Scientist: How can a nanobody cover a largely helical surface where greasy side chains lie among glutamates and other polar groups? The target is baculoviral IAP repeat-containing protein 3 from Elysia, possibly a single domain.

Its sequence is: MASYESRLATFSHWPLDNIISREEVAQAGFFYTGDSDCTRCYCCGGGVRNWKREDNAWLEHARWFPCCALVQSTLSEELVDVVREMRKNNQKITTDSVNHELTRTQAKQNKDDQMDEMDTSRD

The starting nanobody is: QVQLQESGGGLVQAGGSLRLSCAASGSLSIFNIWTWYRQAPGKQREWVATMYPSGRADYASSVEGRFTLSRDNAKNTVYLQMNSLKPEDTAVYYCNLFDLSGTYWGQGTQVTVSS

Backbone model:
């Protein structure tokens, strides 16, 4: 199941094409178990079900299984960290909320970097 | 609003090479996934290759070893280097961008490989 083509082939009876595409779910490392809408990552074995229209398959993968080697090698470390912090703070994980948090986090990081440089100069 | 512009298509002899480009206008998030598809006349659209945010790439078995994705982040551009081209590679090639802001498609660029 390491190949996208092999994973995509498991979705022949995927029931949610009108909710989330089989291509998006397979691209995110999941294969279809054939039961309901249950999918599992080929790399970490993590399962995701009850897919919603608002879901981003990679963000759900990172949300529930942030230590997955596939997630770590495929997404940026910053993005995985943002999703993890939003989950920790019980924030909703959607494309819009993550995009907003990424913008806010980058602005905060720039301020902290400037403060650190100033503090270093004072010593 | 992101707009995609494909370029680099054309006519080439079998065994030759082409490099396709897909350039995005506008701002992209750090979550962006670039995918090339192709469609020959009378056939279904076929997945060719995908580039992930980390720079890792996946390829269809039919092109692996011959096609290579690369990216220039400063230009928001992805390149598909196509070597050892075969008549079977003849198709319109489409660029797709899956970004946090939305999903975007280019208009396509024709690649024709003569025997």
């Amino acid at each position: 199941m390491a190949s996208y083509e092999s994973r995509l082939a498991t979705f022949s009876h995927w029931p949610l094409d009108n909710i989330i595409s089989r291509e998006e779910v397979a691209q995110a490392g999941f294969f279809y178990t054939g039961d309901s809408d249950c999918t599992r990552c080929y790399c970490c074995g993590g399962g995701v079900r009850n897919w919603k229209r608002e879901d981003n398959a990679w963000l759900e993968h990172a949300r529930w299984f942030p230590c997955c080697a596939l997630v770590q090698s495929t997404l940026s470390e910053e993005l995985v960290d943002v999703v993890r912090e939003m989950r920790k703070n019980n924030q909703k994980i959607t494309t819009d909320s993550v995009n907003h948090e990424l913008t806010r986090t980058q602005a905060k990081q720039n301020k902290d970097d400037q403060m650190d440089e100033m503090d270093t100069s004072r010593d | 609003q992101v707009q995609l512009q494909e370029s680099g298509g054309g006519l080439v002899q079998a065994g030759g090479s082409l490099r396709l480009s897909c350039a995005a206008s506008g701002s992209l998030s750090i979550f962006n996934i670039w995918t090339w598809y192709r469609q020959a006349p009378g056939k279904q659209r076929e997945w060719v290759a995908t580039m992930y945010p980390s720079g890792r790439a996946d390829y269809a078995s039919s092109v692996e070893g011959r096609f290579t994705l690369s990216r220039d982040n400063a230009k928001n551009t992805v390149y598909l280097q196509m070597n050892s081209l075969k008549p079977e590679d003849t198709a319109v090639y489409y660029c797709n961008l899956f970004d946090l802001s939305g999903t975007y498609w280019g208009q396509g660029t024709q690649v024709t490989v003569s025997s």

Colleague: It has to bury hydrocarbon while giving polar groups partners. Initially, its CDR1 loop meets target W58, L75 and L79, CDR2 lies around T74, and CDR3 reaches E24 and the helix bearing V98. Numbering is sequential along each chain, with no antibody scheme. All structures and binding changes here are computed, not measured.

Scientist: What does F98Y do in the binder's CDR3?

Colleague: It is predicted to boost binding. The ring still rests against target E24, and the added hydroxyl probably helps by hydrogen bonding to E24 and N56. This candidate becomes the parent, on which further substitutions are made.

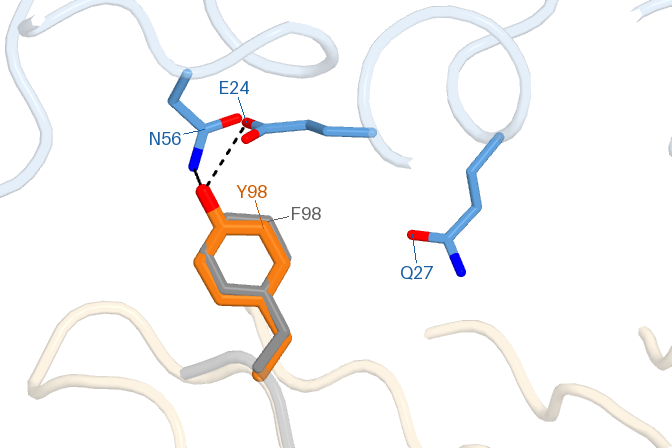
F98Y beside target E24, Q27 and N56, with the old side chain gray, the new one orange and target residues blue. Throughout, dashed lines are the polar contacts of just the one model drawn; only those that persist from model to model count as bonds in the text.

Scientist: And I30R+L100I?

Colleague: Predicted binding is far weaker. In CDR1, R30 forms a salt bridge with target E78 but gives up L79 and L102. Binder I100 keeps leucine's partners and adds target L59. Lost hydrophobic contact may contribute, though either substitution could be responsible. The parent stays.

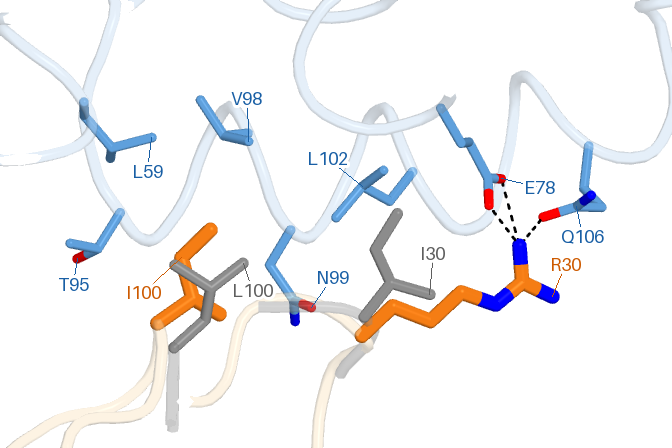
I30R+L100I with target L59, E78, V98 and L102.

Scientist: How does P53H+S54Q fare in CDR2?

Colleague: It scores far below the parent. Binder S54 hydrogen bonds to the backbone of target S73 and T74, whereas Q54 and H53 only graze that stretch. Binder R56 also loses its bond to T74. The larger side chains may keep the loop from settling close.

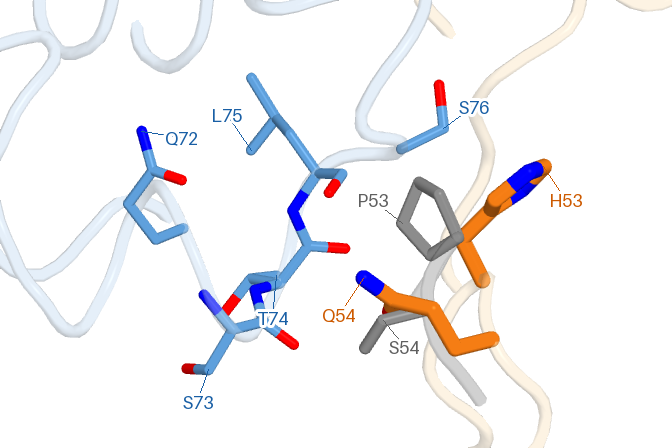
P53H+S54Q along target Q72 to S76.

Scientist: What about S29T+Y98R?

Colleague: That is a better predicted binder, and both substitutions carry forward. R98 exchanges tyrosine's hydrogen bonds for a salt bridge with target E24 and a hydrogen bond to Q27. Binder Y52 also gains a bond to the Q27 backbone. CDR1 position 29 only skims target N99 either way, so charge pairing is a plausible explanation, but it isn't isolated.

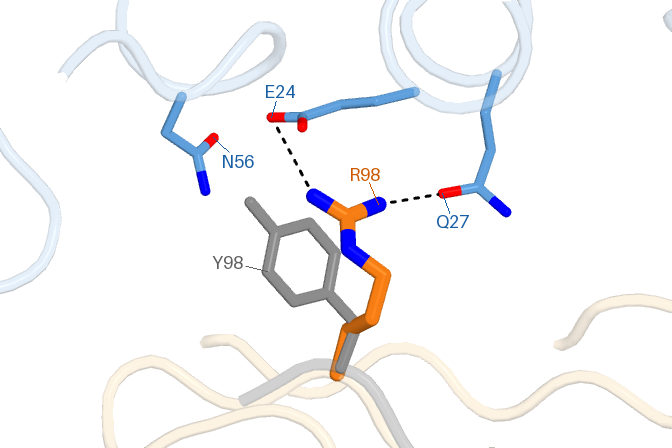
Y98R with target E24, Q27 and N56.

Scientist: What happens with L28I+I30L+Y52F+R98Y?

Colleague: It is predicted to bind worse, so the parent stands. Y98 regains its hydrogen bonds but forfeits the salt bridge to target E24, and F52 lacks the bond to the Q27 backbone. L30 keeps its neighbours and adds target S76, while position 28 has no lasting contact. The polar losses may explain the result.

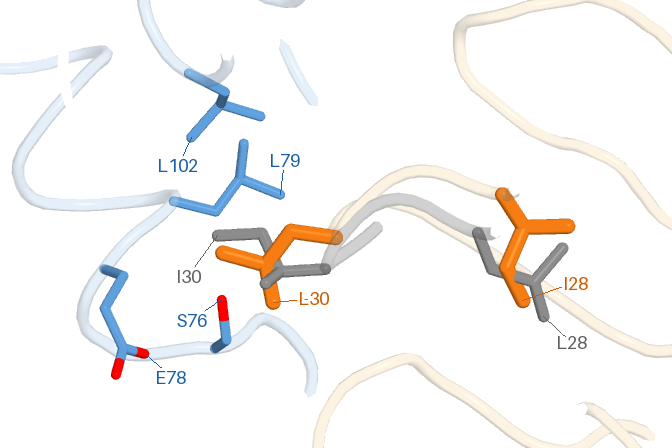
L28I+I30L, shown with target S76, E78, L79 and L102.

Scientist: And R56L+L100V?

Colleague: The pair is predicted to diminish binding greatly. Leucine at CDR2 position 56 cannot make arginine's hydrogen bond to target T74, and the shorter V100 no longer reaches target V98. Binder R98 also loses its bond to Q27. These costs can't be separated here.

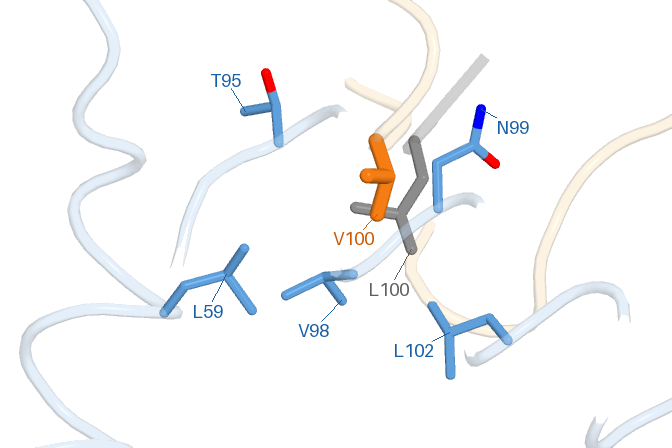
L100V with target T95, V98 and N99.

Scientist: What does F31S+I33E do in CDR1?

Colleague: It makes a much poorer predicted binder. F31 nestles against target W58, L75 and L79, but serine only brushes L79. E33, like isoleucine, hardly meets the target. Binder I30 and Y52 lose contacts too, suggesting that the disturbance spreads beyond this hydrophobic patch.

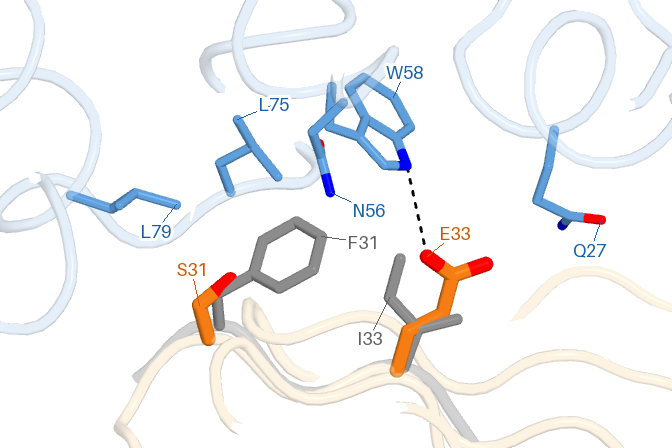
F31S+I33E with target Q27, W58, L75 and L79.

Scientist: How about I33N+P53S+R98L+L100I?

Colleague: This candidate scores far below the parent. The nanobody sits differently, with N33 and L98 against target T95, S53 bonded to E24, and I100 over by W58 and L75. The salt bridge to E24 is gone, but with so much rearranged, no single substitution can be blamed.

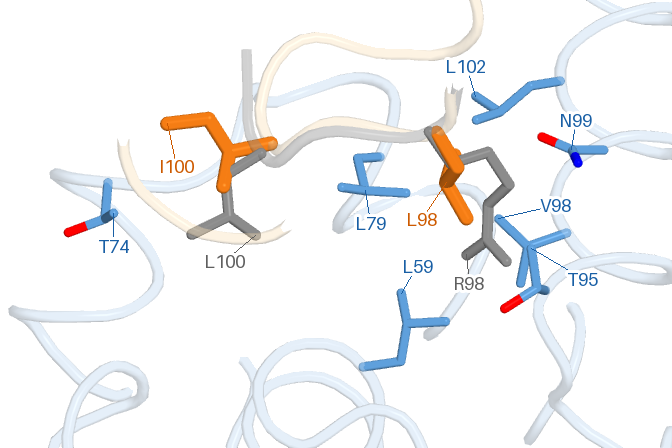
R98L+L100I, with the old binder laid onto the new pose, near target T74, T95 and V98.

Scientist: And I30R+S54A?

Colleague: Predicted binding is much weaker. R30 again trades target L79 and L102 for a salt bridge with E78. A54 retains the main-chain hydrogen bond to target T74 but, lacking a hydroxyl, loses the bond to the S73 backbone.

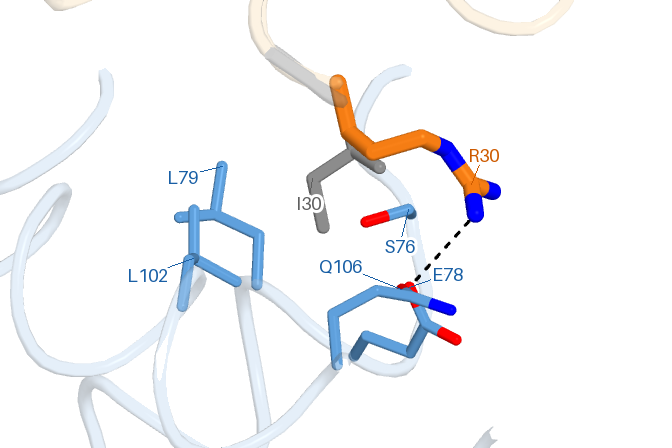
I30R with target E78, L79 and L102.

Scientist: What comes of F31N+I33H?

Colleague: It is predicted to bind far worse. No reliable arrangement of the complex emerges, so the new contacts are unknown. Taking the phenyl ring away from target W58, L75 and L79 is a plausible cause.

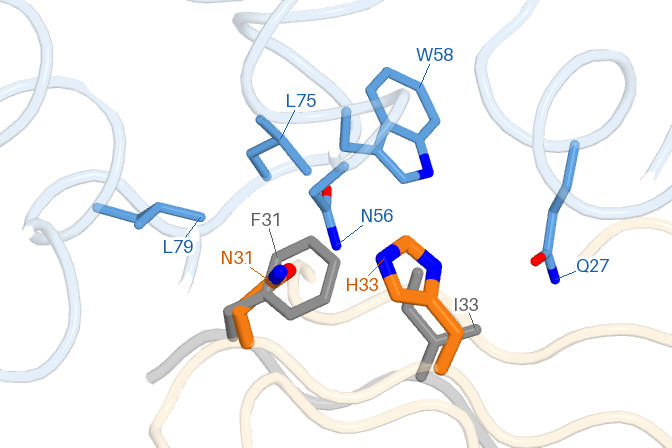
F31N+I33H with target Q27, W58, L75 and L79.

Scientist: What does I30R do alone?

Colleague: It scores below the parent. The salt bridge with target E78 apparently fails to repay the lost contact with L79 and L102, and binder R98 loses its bond to Q27. The drop is larger when S54A accompanies it on this same parent, which suggests that the serine hydroxyl matters.

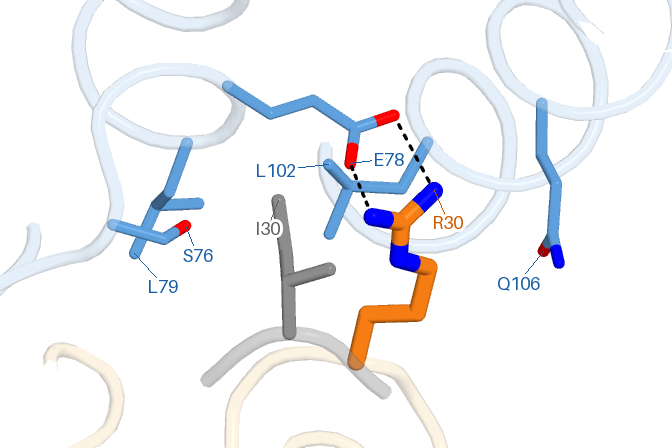
I30R beside target S76, E78, L79 and L102.

Scientist: And I30L+Y52F+A57T+D58E?

Colleague: Predicted binding is stronger, and this becomes the parent. The contacts don't readily explain why. L30 retains only target E78, and F52 stays against Q27, W58 and T74 without tyrosine's hydrogen bond. Further along CDR2, T57 has no stable contact and E58 just grazes target Y4 and R7. I30L+Y52F also appears in an earlier, poorer candidate, so the accompanying substitutions seem to matter.

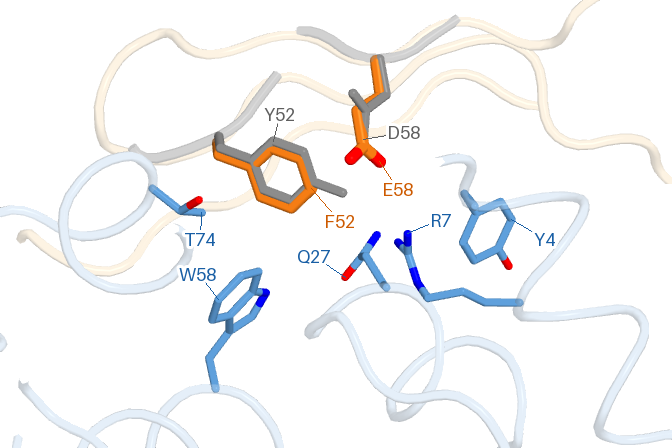
Y52F+D58E with target Y4, R7, Q27, W58 and T74.

Scientist: How does R56H fare?

Colleague: It is predicted to diminish binding. Histidine loses the hydrogen bond to target T74, perhaps because it lacks arginine's reach. Elsewhere, the salt bridge between binder R98 and target E24 disappears too.

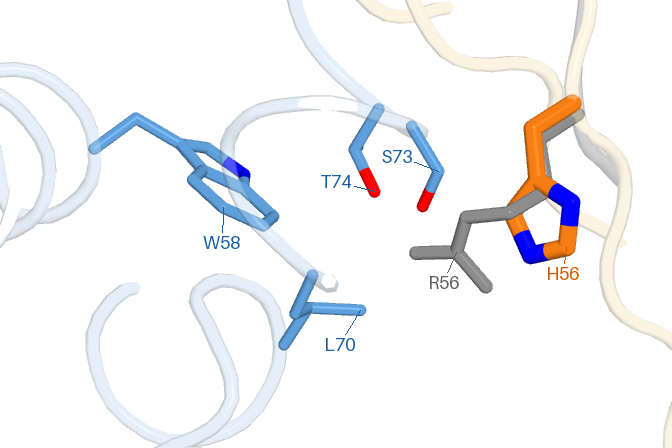
R56H with target W58, L70, S73 and T74.

Scientist: What about T29D+F31H+I33T+R98N?

Colleague: That is a far poorer predicted binder. H31 bonds to target S76 and lies against L79 and L102, leaving W58 and L75. N98 loses arginine's hold on target E24 and Q27, while D29 and T33 remain peripheral. Disrupting the hydrophobic patch and the charge pair together probably compounds the damage.

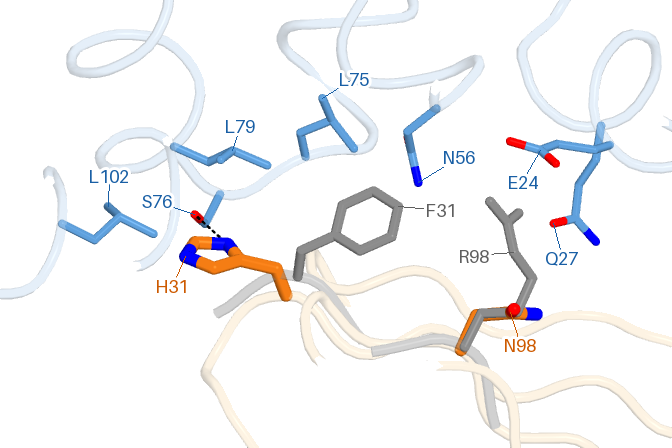
F31H+R98N with target E24, Q27, L75, S76 and L79.

Scientist: And L30M+T35K+F52M+L100I?

Colleague: It scores far below the parent. The nanobody can't be placed with confidence, so contacts offer no explanation. Losing the ring beside target W58 could hurt, as could putting a long, charged lysine at CDR1 position 35, near target Q27.

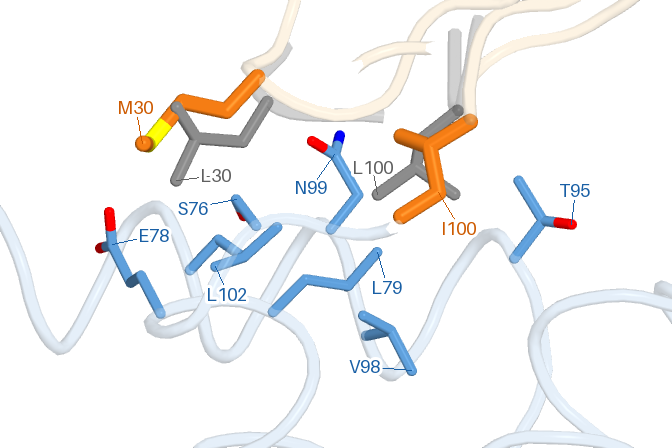
L30M+L100I with target E78, L79, T95 and V98.

Scientist: What happens with F31P+T35I?

Colleague: Predicted binding is far weaker. Proline touches target L79 and L102 but misses W58 and L75, and it may also constrain the loop. I35, like threonine, scarcely meets target Q27. The missing aromatic ring is again a suspect, though it isn't removed alone.

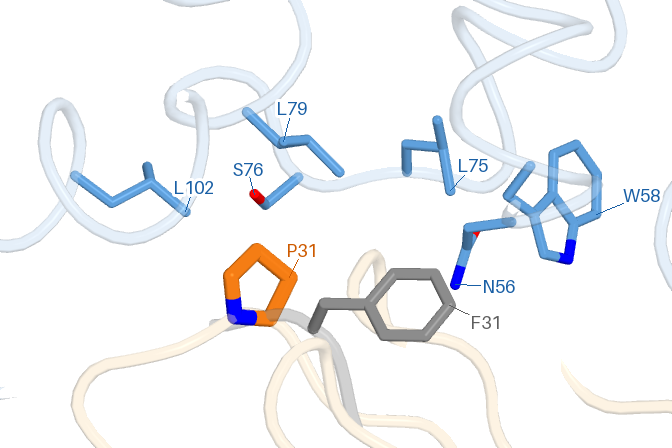
F31P with target W58, L75, L79 and L102.

Scientist: And F31W+F52W?

Colleague: The candidate is predicted to bind much worse, and the parent stays. There is no dependable model of its contacts. Both phenylalanines border target W58, so there may be too little room for a pair of bulkier indole rings.

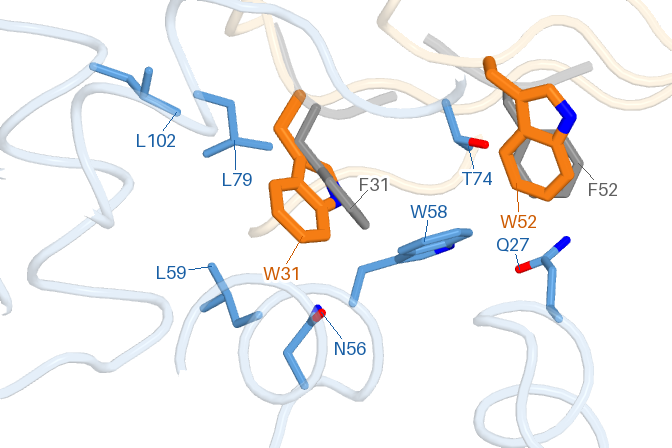
F31W+F52W with target Q27, W58, T74 and L79.

Scientist: Which design comes out best overall?

Colleague: The one carrying S29T+I30L+Y52F+A57T+D58E+F98R relative to the start. Its predicted binding is far stronger than the starting nanobody's, and its interface is modelled with confidence.

Its sequence is: QVQLQESGGGLVQAGGSLRLSCAASGSLTLFNIWTWYRQAPGKQREWVATMFPSGRTEYASSVEGRFTLSRDNAKNTVYLQMNSLKPEDTAVYYCNLRDLSGTYWGQGTQVTVSS

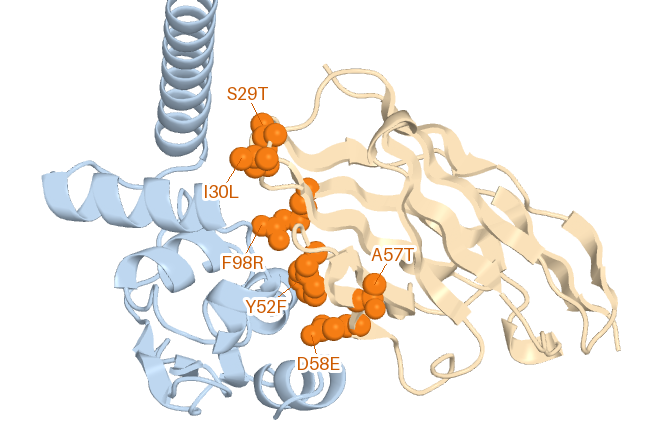
The final complex, with the target pale blue, the binder pale orange and side chains that differ from the start as orange spheres.

Scientist: So what does this target want from a binder?

Colleague: The predictions favor hydrophobic side chains of fitting size: F31 against target W58, L75 and L79, phenylalanine or tyrosine at 52 beside W58, and L100 along T95, V98 and N99. Those preferences are inferred from combined substitutions. Position 30 accommodates isoleucine or leucine.

For polar contacts, they favor a small hydroxyl-bearing S54 against the target backbone at S73 and T74, and R56 reaching T74. Position 98 suits a partner for target E24, with arginine in the best design and tyrosine ahead of phenylalanine. Framework W47 and S61 meet the target around E5, though neither is varied.

The predictions argue against trading hydrophobic contact for a salt bridge at 30, removing the hydroxyl at 54, or shortening 56. They also disfavor combinations that replace F31, enlarge both aromatic rings, or crowd positions 53 and 54.